The target is a bacterial nucleotidyltransferase domain, possibly one domain of a longer protein; enzymes of this family transfer nucleotides onto other molecules.

Target sequence: MILKNLDPELINEIVQRLVNALKPEKIYLFGSHAYGQPNDDSDVDLLIVVEDTDIPNRKKADDGYHALSGLLLPAEIKVVKQAEFDKRSKWLNSIERVVSEKGKTLYVRYG

The site combines a helix, running roughly from Pro8 to Asn20, with a neighboring strand, Lys104 to Val108, and the tail that follows it. The helix offers acidic and polar side chains (Glu9, Asn12, Glu13, Gln16) beside greasy ones such as Ile11 and Val15. The strand offers exposed backbone as well as side chains, and Tyr110 in the tail offers an aromatic ring.

The binder is an antibody Fv. H: marks its heavy chain and L: its light chain; residues without a prefix belong to the target. Numbering simply counts along each chain, so it doesn't follow antibody schemes.

Starting binder, heavy then light chain: VH: QVQLVQSGAEVKKPGSSVKVSCKASGYTFKYFDMNWVRQAPGQGLEWMGRVITGTDDTDYAEKFKKRVTITADKSTSTAYMELSSLRSEDTAVYYCARLNFYYQAFDYWGQGTLVTVSS VL: EIVLTQSPDFQSVTPKEKVTITCSANSAVEELYWYQQKPDQSPKLWVHGTSTLESGVPSRFSGSGSGTDFTLTINSLEAEDAATYYCHHNGDYPVTFGGGTKVEIK

Computed backbone of the complex, before any changes:
Amino acid sequence: MILKNLDPELINEIVQRLVNALKPEKIYLFGSHAYGQPNDDSDVDLLIVVEDTDIPNRKKADDGYHALSGLLLPAEIKVVKQAEFDKRSKWLNSIERVVSEKGKTLYVRYG
Amino acid sequence: QVQLVQSGAEVKKPGSSVKVSCKASGYTFKYFDMNWVRQAPGQGLEWMGRVITGTDDTDYAEKFKKRVTITADKSTSTAYMELSSLRSEDTAVYYCARLNFYYQAFDYWGQGTLVTVSS
Amino acid sequence: EIVLTQSPDFQSVTPKEKVTITCSANSAVEELYWYQQKPDQSPKLWVHGTSTLESGVPSRFSGSGSGTDFTLTINSLEAEDAATYYCHHNGDYPVTFGGGTKVEIK
């Protein structure tokens, strides 16, 4: 799968901003930009795995959207805790399963 | 046009240190991780570590963790790799390589820096 | 640590014949990458995403595979294809490369 419609500078900027803001365990690209035929109107769909904390996923997602402020692109961010991702990726009918099987890994924290 | 230009070849004595530079141009330096890979004469490629240029966080291969320091200077768009306590088996060509997060691959490499460790 | 095992280490092949290089991982990887390196040169990204040829790579090259088993094929070897080929993954750390496959013209 080739991401022909995304500027390499833009996708790398997105990753660096999200890493700085969220300190994620992993960032996945999914949807049409990962395994479809994207167009100019396609959202950039990101699933972000974060370490287990008491901070709500929605709060982390808001932090992610704030980190991408000023970029002129339609983005959708979903944040999930590591334990929830590990559990739900084994379900037949979850976005976590689809992402684990078809998503494109953009970032992995070492250690 | 992306370019990674490394500092020149060095001859070092055992026990000393070497610091290799990698000057980047043609792209926004802080958006791409910089990696260091070495190649001993007649041998394969060996990943040493990386710096995440946006955060300055580093990850090192276990083999090098106690001897390597990788840094980035965003103001000069230059990455550095310093290897200490040099031994003869550290004789190698040292490459910097830019990670493209989308491809998950090293899409541009420096020209390489030969470091020769001999007494 | 993901270990990539390339086979063979070395091939000497008659021009126009097929070259097959394999790369086997000790655990599944999402995608595999291939680099071409000529003597005294830096490696060049040759194939990304398992099967996508980089710009300027001749169509006689093809990459395939999934899970733990991957292949780089040169369907009809040309003189300029003599080089060492490395497989690589970047889905987990440490980043590792295969040991390389040196291809020569017989």

Every effect on binding described here is a forecast from computer-modeled structures, not a laboratory measurement. Each mutant is compared with the running best, which at first is the starting binder.

### H:Y102R

H:Tyr102 sits in CDR-H3, against Leu3, Leu29 and Lys104, and its backbone hydrogen-bonds to Lys104. What does a long, charged arginine do here?

Predicted affinity stays about the same, so the running best is unchanged. H:Arg102 rests on Leu3 and Ile11, and the contacts with Lys104 are gone. Arginine's long carbon chain can still cover greasy residues, which may offset what is lost.

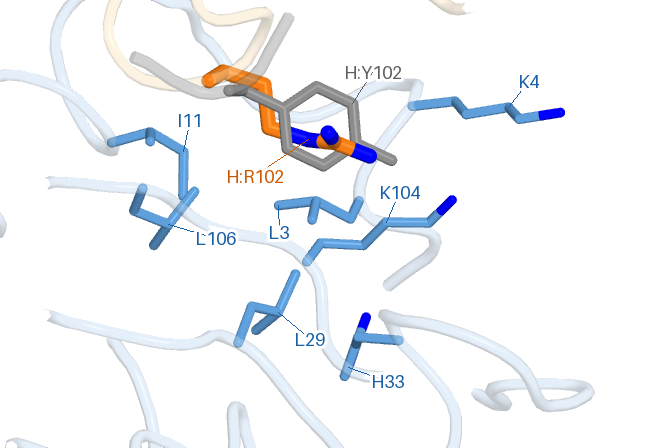
Close-up of H:Y102R with Leu3, Ile11, Leu29 and Lys104; the old side chain is gray, the new one orange and the target blue. Here and below, any dashes link polar atoms that lie close in one sampled model; the description keeps to bonds found in a majority of the models.

### H:F101L

Next door in CDR-H3, H:Phe101 lies against Asn12, Val15, Gln16, Leu106 and Tyr107, while its backbone hydrogen-bonds to Asn12. Can leucine, also greasy but smaller and without a ring, take over?

The mutation is strongly disfavored by the calculation, and the running best stands. The model finds no dependable placement for this mutant, so there are no new contacts to read. The loss of an aromatic ring at a crowded spot is a likely reason.

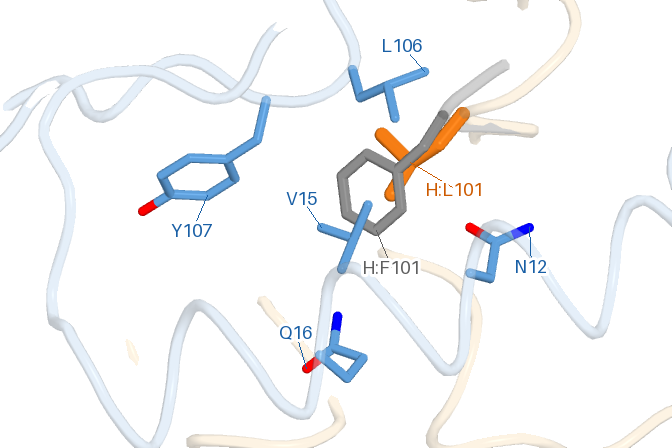
Close-up of H:F101L with Asn12, Val15, Gln16, Leu106 and Tyr107.

### H:F101H

The same phenylalanine can instead become histidine, which keeps a ring but makes it smaller and polar. Is that a better compromise?

This mutant is superior by the score and becomes the running best. The backbone bond to Asn12 survives, as does packing against Asn12 and Val15. The side chain gives up its contacts with Gln16 and Tyr107 but gains a hydrogen bond to the backbone of Leu106. Nearby, H:Tyr102 now also reaches Ile11. A ring that can both pack and hydrogen-bond probably suits this mixed surface.

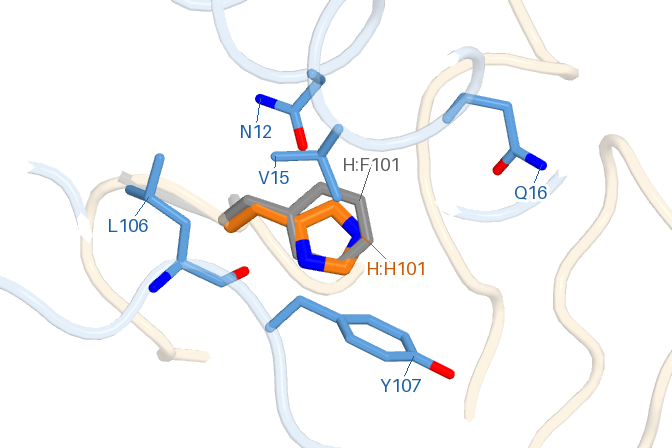
Close-up of H:F101H with Asn12, Val15, Gln16, Leu106 and Tyr107.

### H:Y31H

H:Tyr31, in CDR-H1, leans on Asn12 and Glu13 and hydrogen-bonds to Glu13. Would histidine serve as well beside these acidic residues?

Predicted affinity decreases, and the mutation isn't kept. H:His31 still touches Asn12 and Glu13, but its hydrogen bond now goes to Glu9. One bond to a glutamate has replaced another, so the contacts alone don't explain the drop.

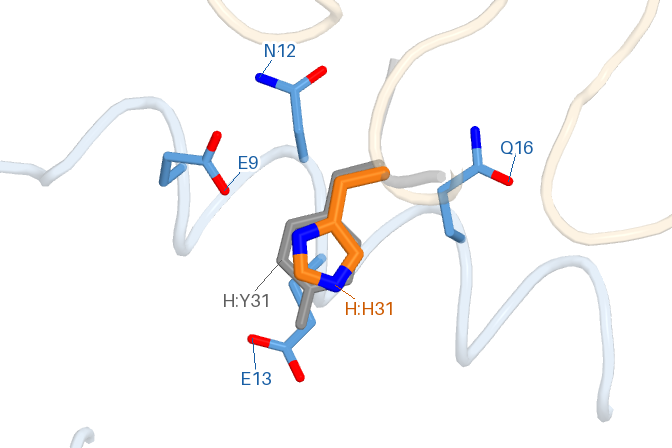
Close-up of H:Y31H with Glu9, Asn12, Glu13 and Gln16.

### H:F32L

The neighboring CDR-H1 residue, H:Phe32, covers Glu9 and Asn12. How much does its ring matter if leucine keeps the greasy character?

The mutation is expected to reduce affinity by a large margin, so the running best remains. H:Leu32 keeps only Asn12. Around it, H:Thr28 loses both its hydrogen bonds to Glu9, and H:His101 no longer packs against Asn12. New contacts do appear: H:Trp47 meets Tyr110, while H:Tyr102 touches Pro8 and bonds to Asn12 through its backbone. They don't make up the difference. The smaller, ringless side chain probably supports this corner poorly.

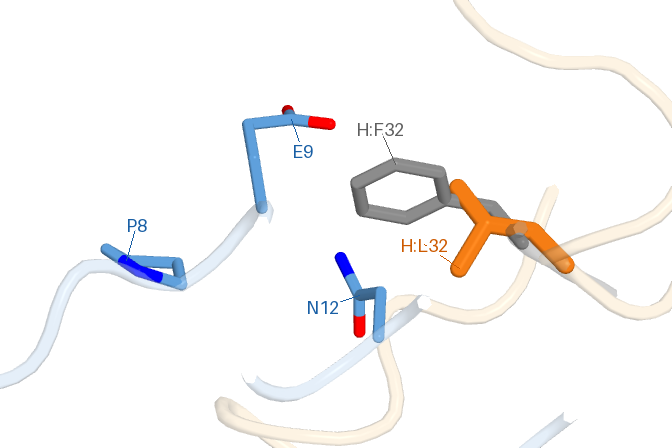
Close-up of H:F32L with Pro8, Glu9 and Asn12.

### H:Y27W with H:H101F

Two mutations arrive together. H:Tyr27, in CDR-H1, only grazes Glu9 and becomes tryptophan. H:His101 bonds to Asn12 through its backbone, packs against Asn12 and Val15, and bonds to the backbone of Leu106; it returns to phenylalanine. Does the pair improve on the running best?

It is inferior by the score and is dropped. H:Trp27 still only grazes Glu9. H:Phe101 regains contact with Gln16 and Tyr107 but loses the side-chain bond to Leu106, while the backbone of H:Gly54 picks up a bond to Gln16. The lost bond may matter, in line with the earlier gain from phenylalanine to histidine, but the effect of H:Y27W can't be separated.

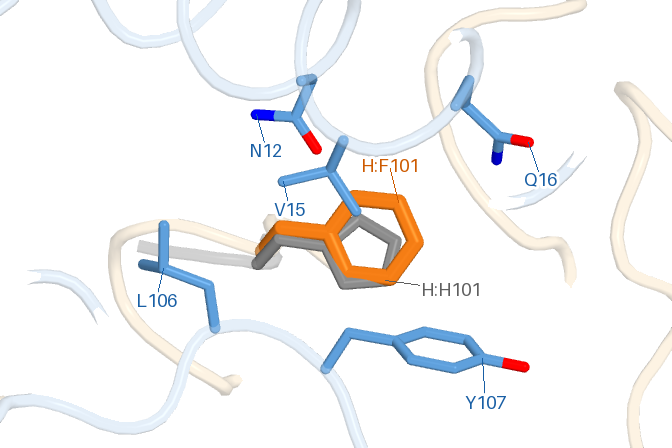
Close-up of H:H101F with Asn12, Val15, Gln16, Leu106 and Tyr107.

### H:Q104F

H:Gln104, late in CDR-H3, lies on Thr105 and Leu106, and its side chain hydrogen-bonds to the backbone of Leu106. What if that polar side chain becomes a large aromatic one?

Predicted affinity increases, and the mutant becomes the running best. H:Phe104 spreads over Thr105, Leu106, Tyr107 and Val108. H:Trp47 and H:Arg50 both reach Tyr110, and the backbone of H:Tyr31 bonds to Gln16. There is a price: L:Glu30 loses its bond to the backbone of Thr105, and L:Glu31 its salt bridge with Lys104. The broader greasy contact probably outweighs these polar losses.

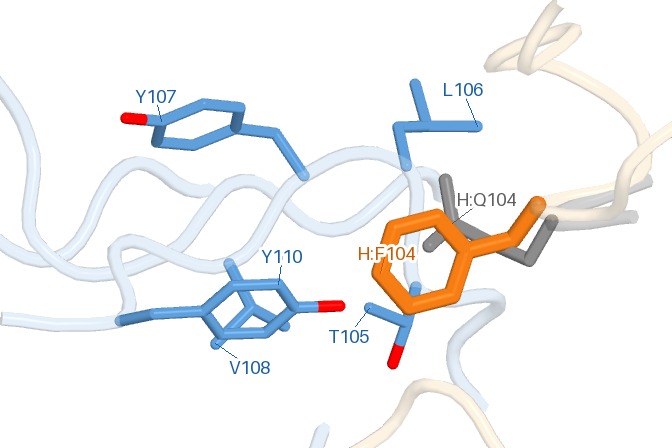
Close-up of H:Q104F with Thr105, Leu106, Tyr107, Val108 and Tyr110.

### H:N100Y

H:Asn100, in CDR-H3, makes one hydrogen bond, to Asn12. Could a bulky tyrosine find more to hold?

The calculation disfavors this mutation heavily, and the running best stays. H:Tyr100 packs against Pro8 and Ile11 instead of bonding to Asn12. The backbones of H:Tyr31 and H:Leu99 gain bonds to Asn12, and H:Phe32 touches Pro8, yet H:Tyr102 loses a bond to the backbone of Leu3. A small polar side chain seems to fit here, where the larger one likely disturbs its surroundings.

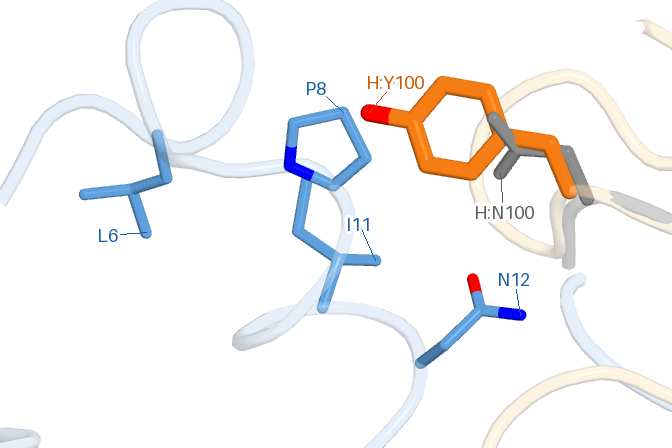
Close-up of H:N100Y with Leu6, Pro8, Ile11 and Asn12.

### H:H101K

In the running best, H:His101 packs against Asn12, Val15 and Tyr107. Its side chain bonds to Gln16 and to the backbone of Leu106, and its own backbone bonds to Asn12. Can lysine, polar but flexible and charged, do the same work?

Predicted affinity falls sharply, and histidine stays. The modeled complex has no reliable arrangement, so no replacement contacts can be described. Lysine brings a charge and no ring, a likely poor match for Val15 and Tyr107.

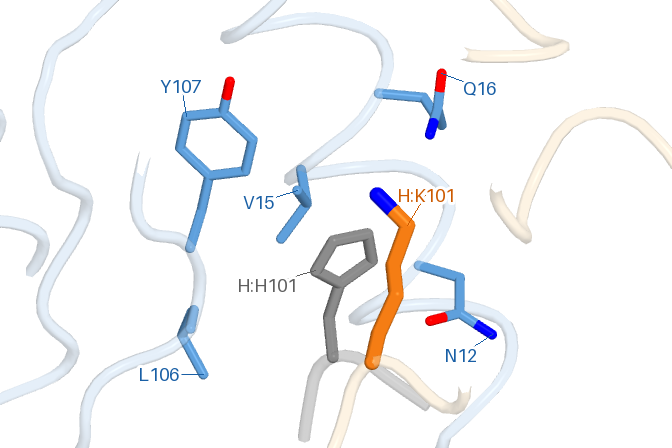
Close-up of H:H101K with Asn12, Val15, Gln16, Leu106 and Tyr107.

### H:Y31F, H:F32P and H:R50N

Three heavy-chain mutations come at once. H:Tyr31 packs against Asn12 and Glu13, bonds to Glu13, and bonds to Gln16 through its backbone. H:Phe32 covers Glu9 and Asn12. H:Arg50, in CDR-H2, bonds to the backbone of Val108 and lies against Tyr110. What becomes of the interface when they turn into phenylalanine, proline and asparagine?

The triple mutant is far inferior by the score and isn't carried forward. Its binding arrangement can't be modeled with confidence, so none of the three positions has contacts to report. Losing the ring at H:32 may contribute, as H:F32L was also costly, but this mutant can't divide the blame.

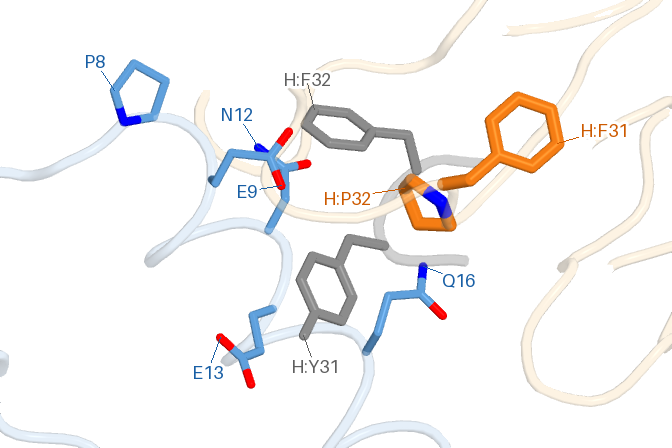
Close-up of H:Y31F and H:F32P, laid onto the earlier design's pose, with Pro8, Glu9, Asn12, Glu13 and Gln16.

### H:G54Y, L:E30K and L:Y93F

Another trio spans both chains. H:Gly54, in CDR-H2, just brushes Gln16 and Asn20, and becomes tyrosine. L:Glu30, in CDR-L1, has a salt bridge with Lys26 and a hydrogen bond to Thr105, and becomes lysine. L:Tyr93, in CDR-L3, rests on Tyr110 and becomes phenylalanine. Do they help together?

They are expected to enhance affinity, and the mutant becomes the running best. H:Tyr54 covers Gln16, Arg17 and Asn20. L:Lys30 touches Tyr28 and Ser100 and bonds to the backbone of Gly103, while L:Phe93 keeps Tyr110. L:Glu31 also gains packing and hydrogen bonds at Thr105. The wider contact of H:Tyr54 is a plausible contributor, but the gain belongs to the set.

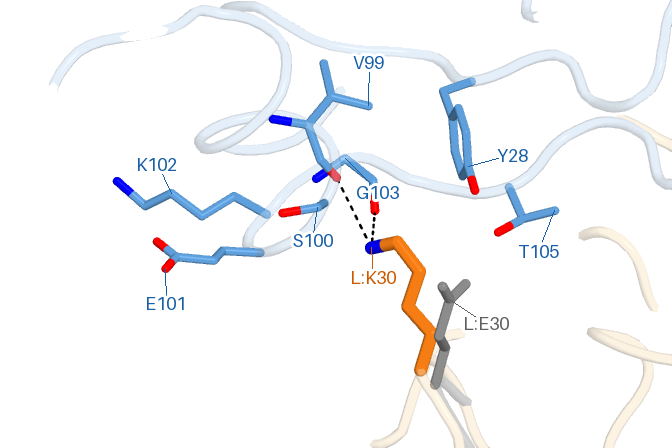
Close-up of L:E30K with Tyr28, Ser100, Gly103 and Thr105.

### H:Y54F with H:F104Q

H:Tyr54 lies over Gln16, Arg17 and Asn20, and loses its hydroxyl on becoming phenylalanine. H:Phe104 covers Thr105 through Val108 and goes back to glutamine. Does the interface tolerate both?

Predicted affinity decreases, so both are discarded. H:Phe54 keeps the same three neighbors. H:Gln104 keeps Thr105 and regains its bond to the backbone of Leu106, but loses the rest of its packing. L:Glu31 trades its Thr105 bonds for a salt bridge with Lys104, and L:Lys30 leaves Tyr28. The shrunken greasy contact at H:104 is the likelier cause, since the opposite change helped on its own, though H:Y54F isn't tested separately.

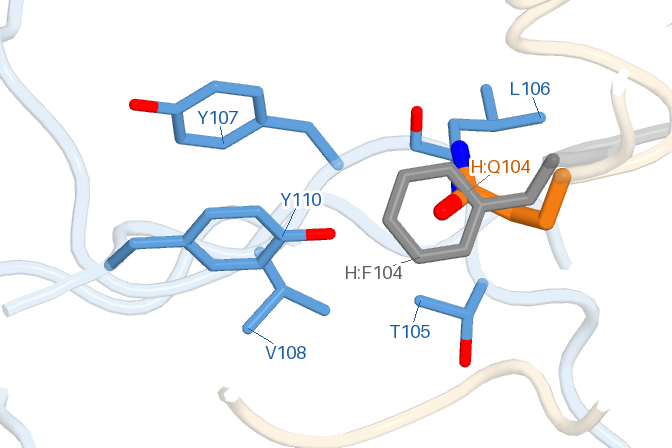
Close-up of H:F104Q with Thr105, Leu106, Tyr107, Val108 and Tyr110.

### H:K30I

H:Lys30, in CDR-H1, is not the lysine at L:30. It has only a marginal contact with Gln16. Does its charge matter?

The score barely separates isoleucine from lysine, and the running best keeps its lysine. H:Ile30 has the same marginal contact. A side chain this far out probably has little influence, whether charged or greasy.

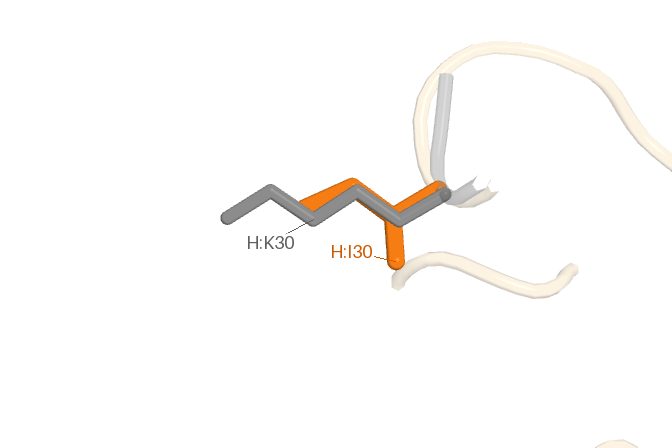
Close-up of H:K30I, where no target residue is close enough to be drawn.

### H:T53I with H:Y102L

H:Thr53, in CDR-H2, has no lasting contact with the target and becomes isoleucine. H:Tyr102 now packs against Ile2, Leu3, Ile11 and Leu29, and becomes leucine. What does this pair do?

It is favored by the calculation and becomes the running best. H:Ile53 still has no lasting contact. H:Leu102 settles against Leu6, Pro8 and Ile11. A compact greasy side chain suits these greasy neighbors, so H:Y102L may well contribute, but the two mutations aren't separated.

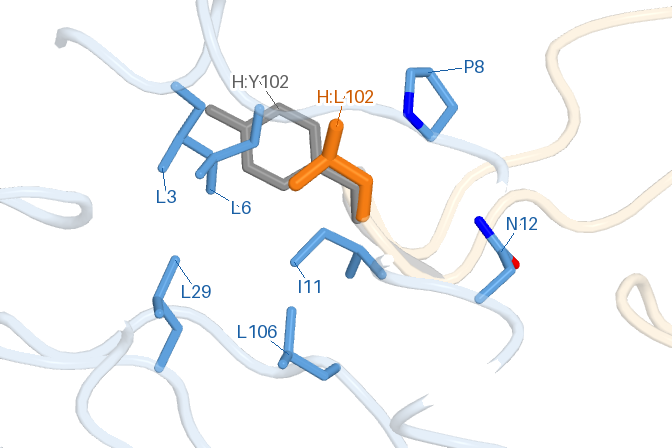
Close-up of H:Y102L with Leu3, Leu6, Pro8, Ile11 and Leu29.

### L:F93R

L:Phe93 sits against Tyr110. Must the side chain facing that ring be aromatic?

By the score, arginine is level with phenylalanine, and the running best doesn't change. L:Arg93 still packs against Tyr110. Arginine can lie against an aromatic ring, which may be why the swap costs so little.

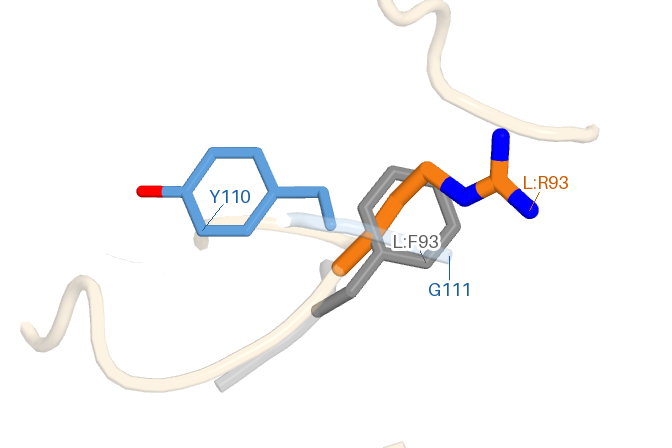
Close-up of L:F93R with Tyr110 and Gly111.

### H:Y31F

H:Tyr31 packs against Asn12 and Glu13, bonds to Glu13, and bonds to Gln16 through its backbone. What is its hydroxyl worth when phenylalanine is tried alone?

Predicted affinity is essentially unchanged, so tyrosine stays. H:Phe31 loses the bond to Glu13 but keeps the packing and the backbone bond. The retained contacts probably carry most of this residue's contribution.

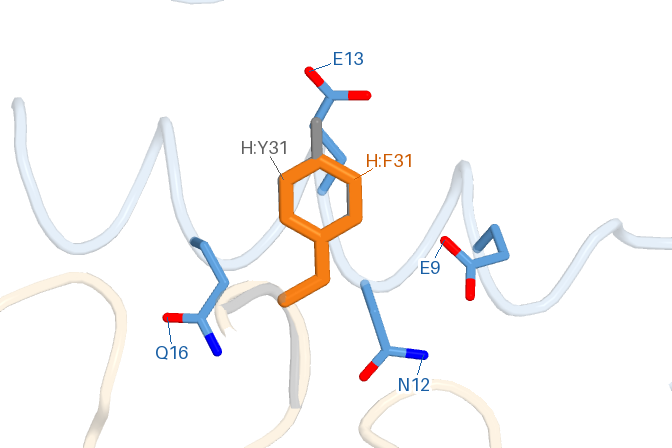
Close-up of H:Y31F with Glu9, Asn12, Glu13 and Gln16.

### What this target wants from a binder

The overall best is the mutant that brought in H:T53I and H:Y102L. It also carries H:G54Y, H:F101H, H:Q104F, L:E30K and L:Y93F, and its predicted affinity is far above that of the starting binder.

Final binder, heavy then light chain: VH: QVQLVQSGAEVKKPGSSVKVSCKASGYTFKYFDMNWVRQAPGQGLEWMGRVIIYTDDTDYAEKFKKRVTITADKSTSTAYMELSSLRSEDTAVYYCARLNHLYFAFDYWGQGTLVTVSS VL: EIVLTQSPDFQSVTPKEKVTITCSANSAVKELYWYQQKPDQSPKLWVHGTSTLESGVPSRFSGSGSGTDFTLTINSLEAEDAATYYCHHNGDFPVTFGGGTKVEIK

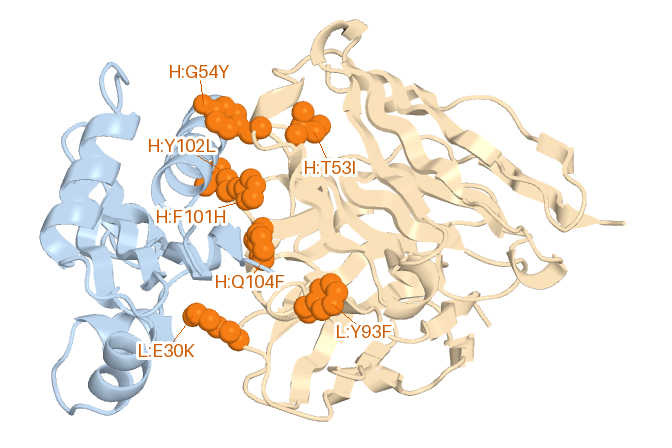
The whole final complex, with the target pale blue, the binder pale orange, and the side chains that differ from the start as orange spheres.

The predictions favor a heavy chain that grips both helix and strand. At H:101, histidine is the best choice tried: it packs against Asn12 and Val15 and bonds to Gln16 and the backbone of Leu106. Phenylalanine is weaker there, and leucine and lysine are much worse. At H:104, a broad aromatic side chain over Thr105 to Val108 is preferred to glutamine.

H:32 appears to need its phenylalanine against Glu9 and Asn12; leucine is costly, and proline fails in a triple mutant. H:100 favors a small polar asparagine facing Asn12, not a bulky tyrosine. At H:31, tyrosine and phenylalanine score alike, while histidine is worse for reasons the contacts don't show.

Some lessons are less certain. Leucine at H:102, beside Leu6, Pro8 and Ile11, and tyrosine at H:54, over Gln16, Arg17 and Asn20, both arrive in winning combinations, as does lysine at L:30. None is proven alone. H:102 also accepts arginine in place of the original tyrosine without clear change.

L:93 needs something that can lie against Tyr110, and either phenylalanine or arginine will do. H:30 is at the margin, so changes there promise little. Above all, the predictions advise against giving up the rings at H:32 and H:101 or crowding H:100.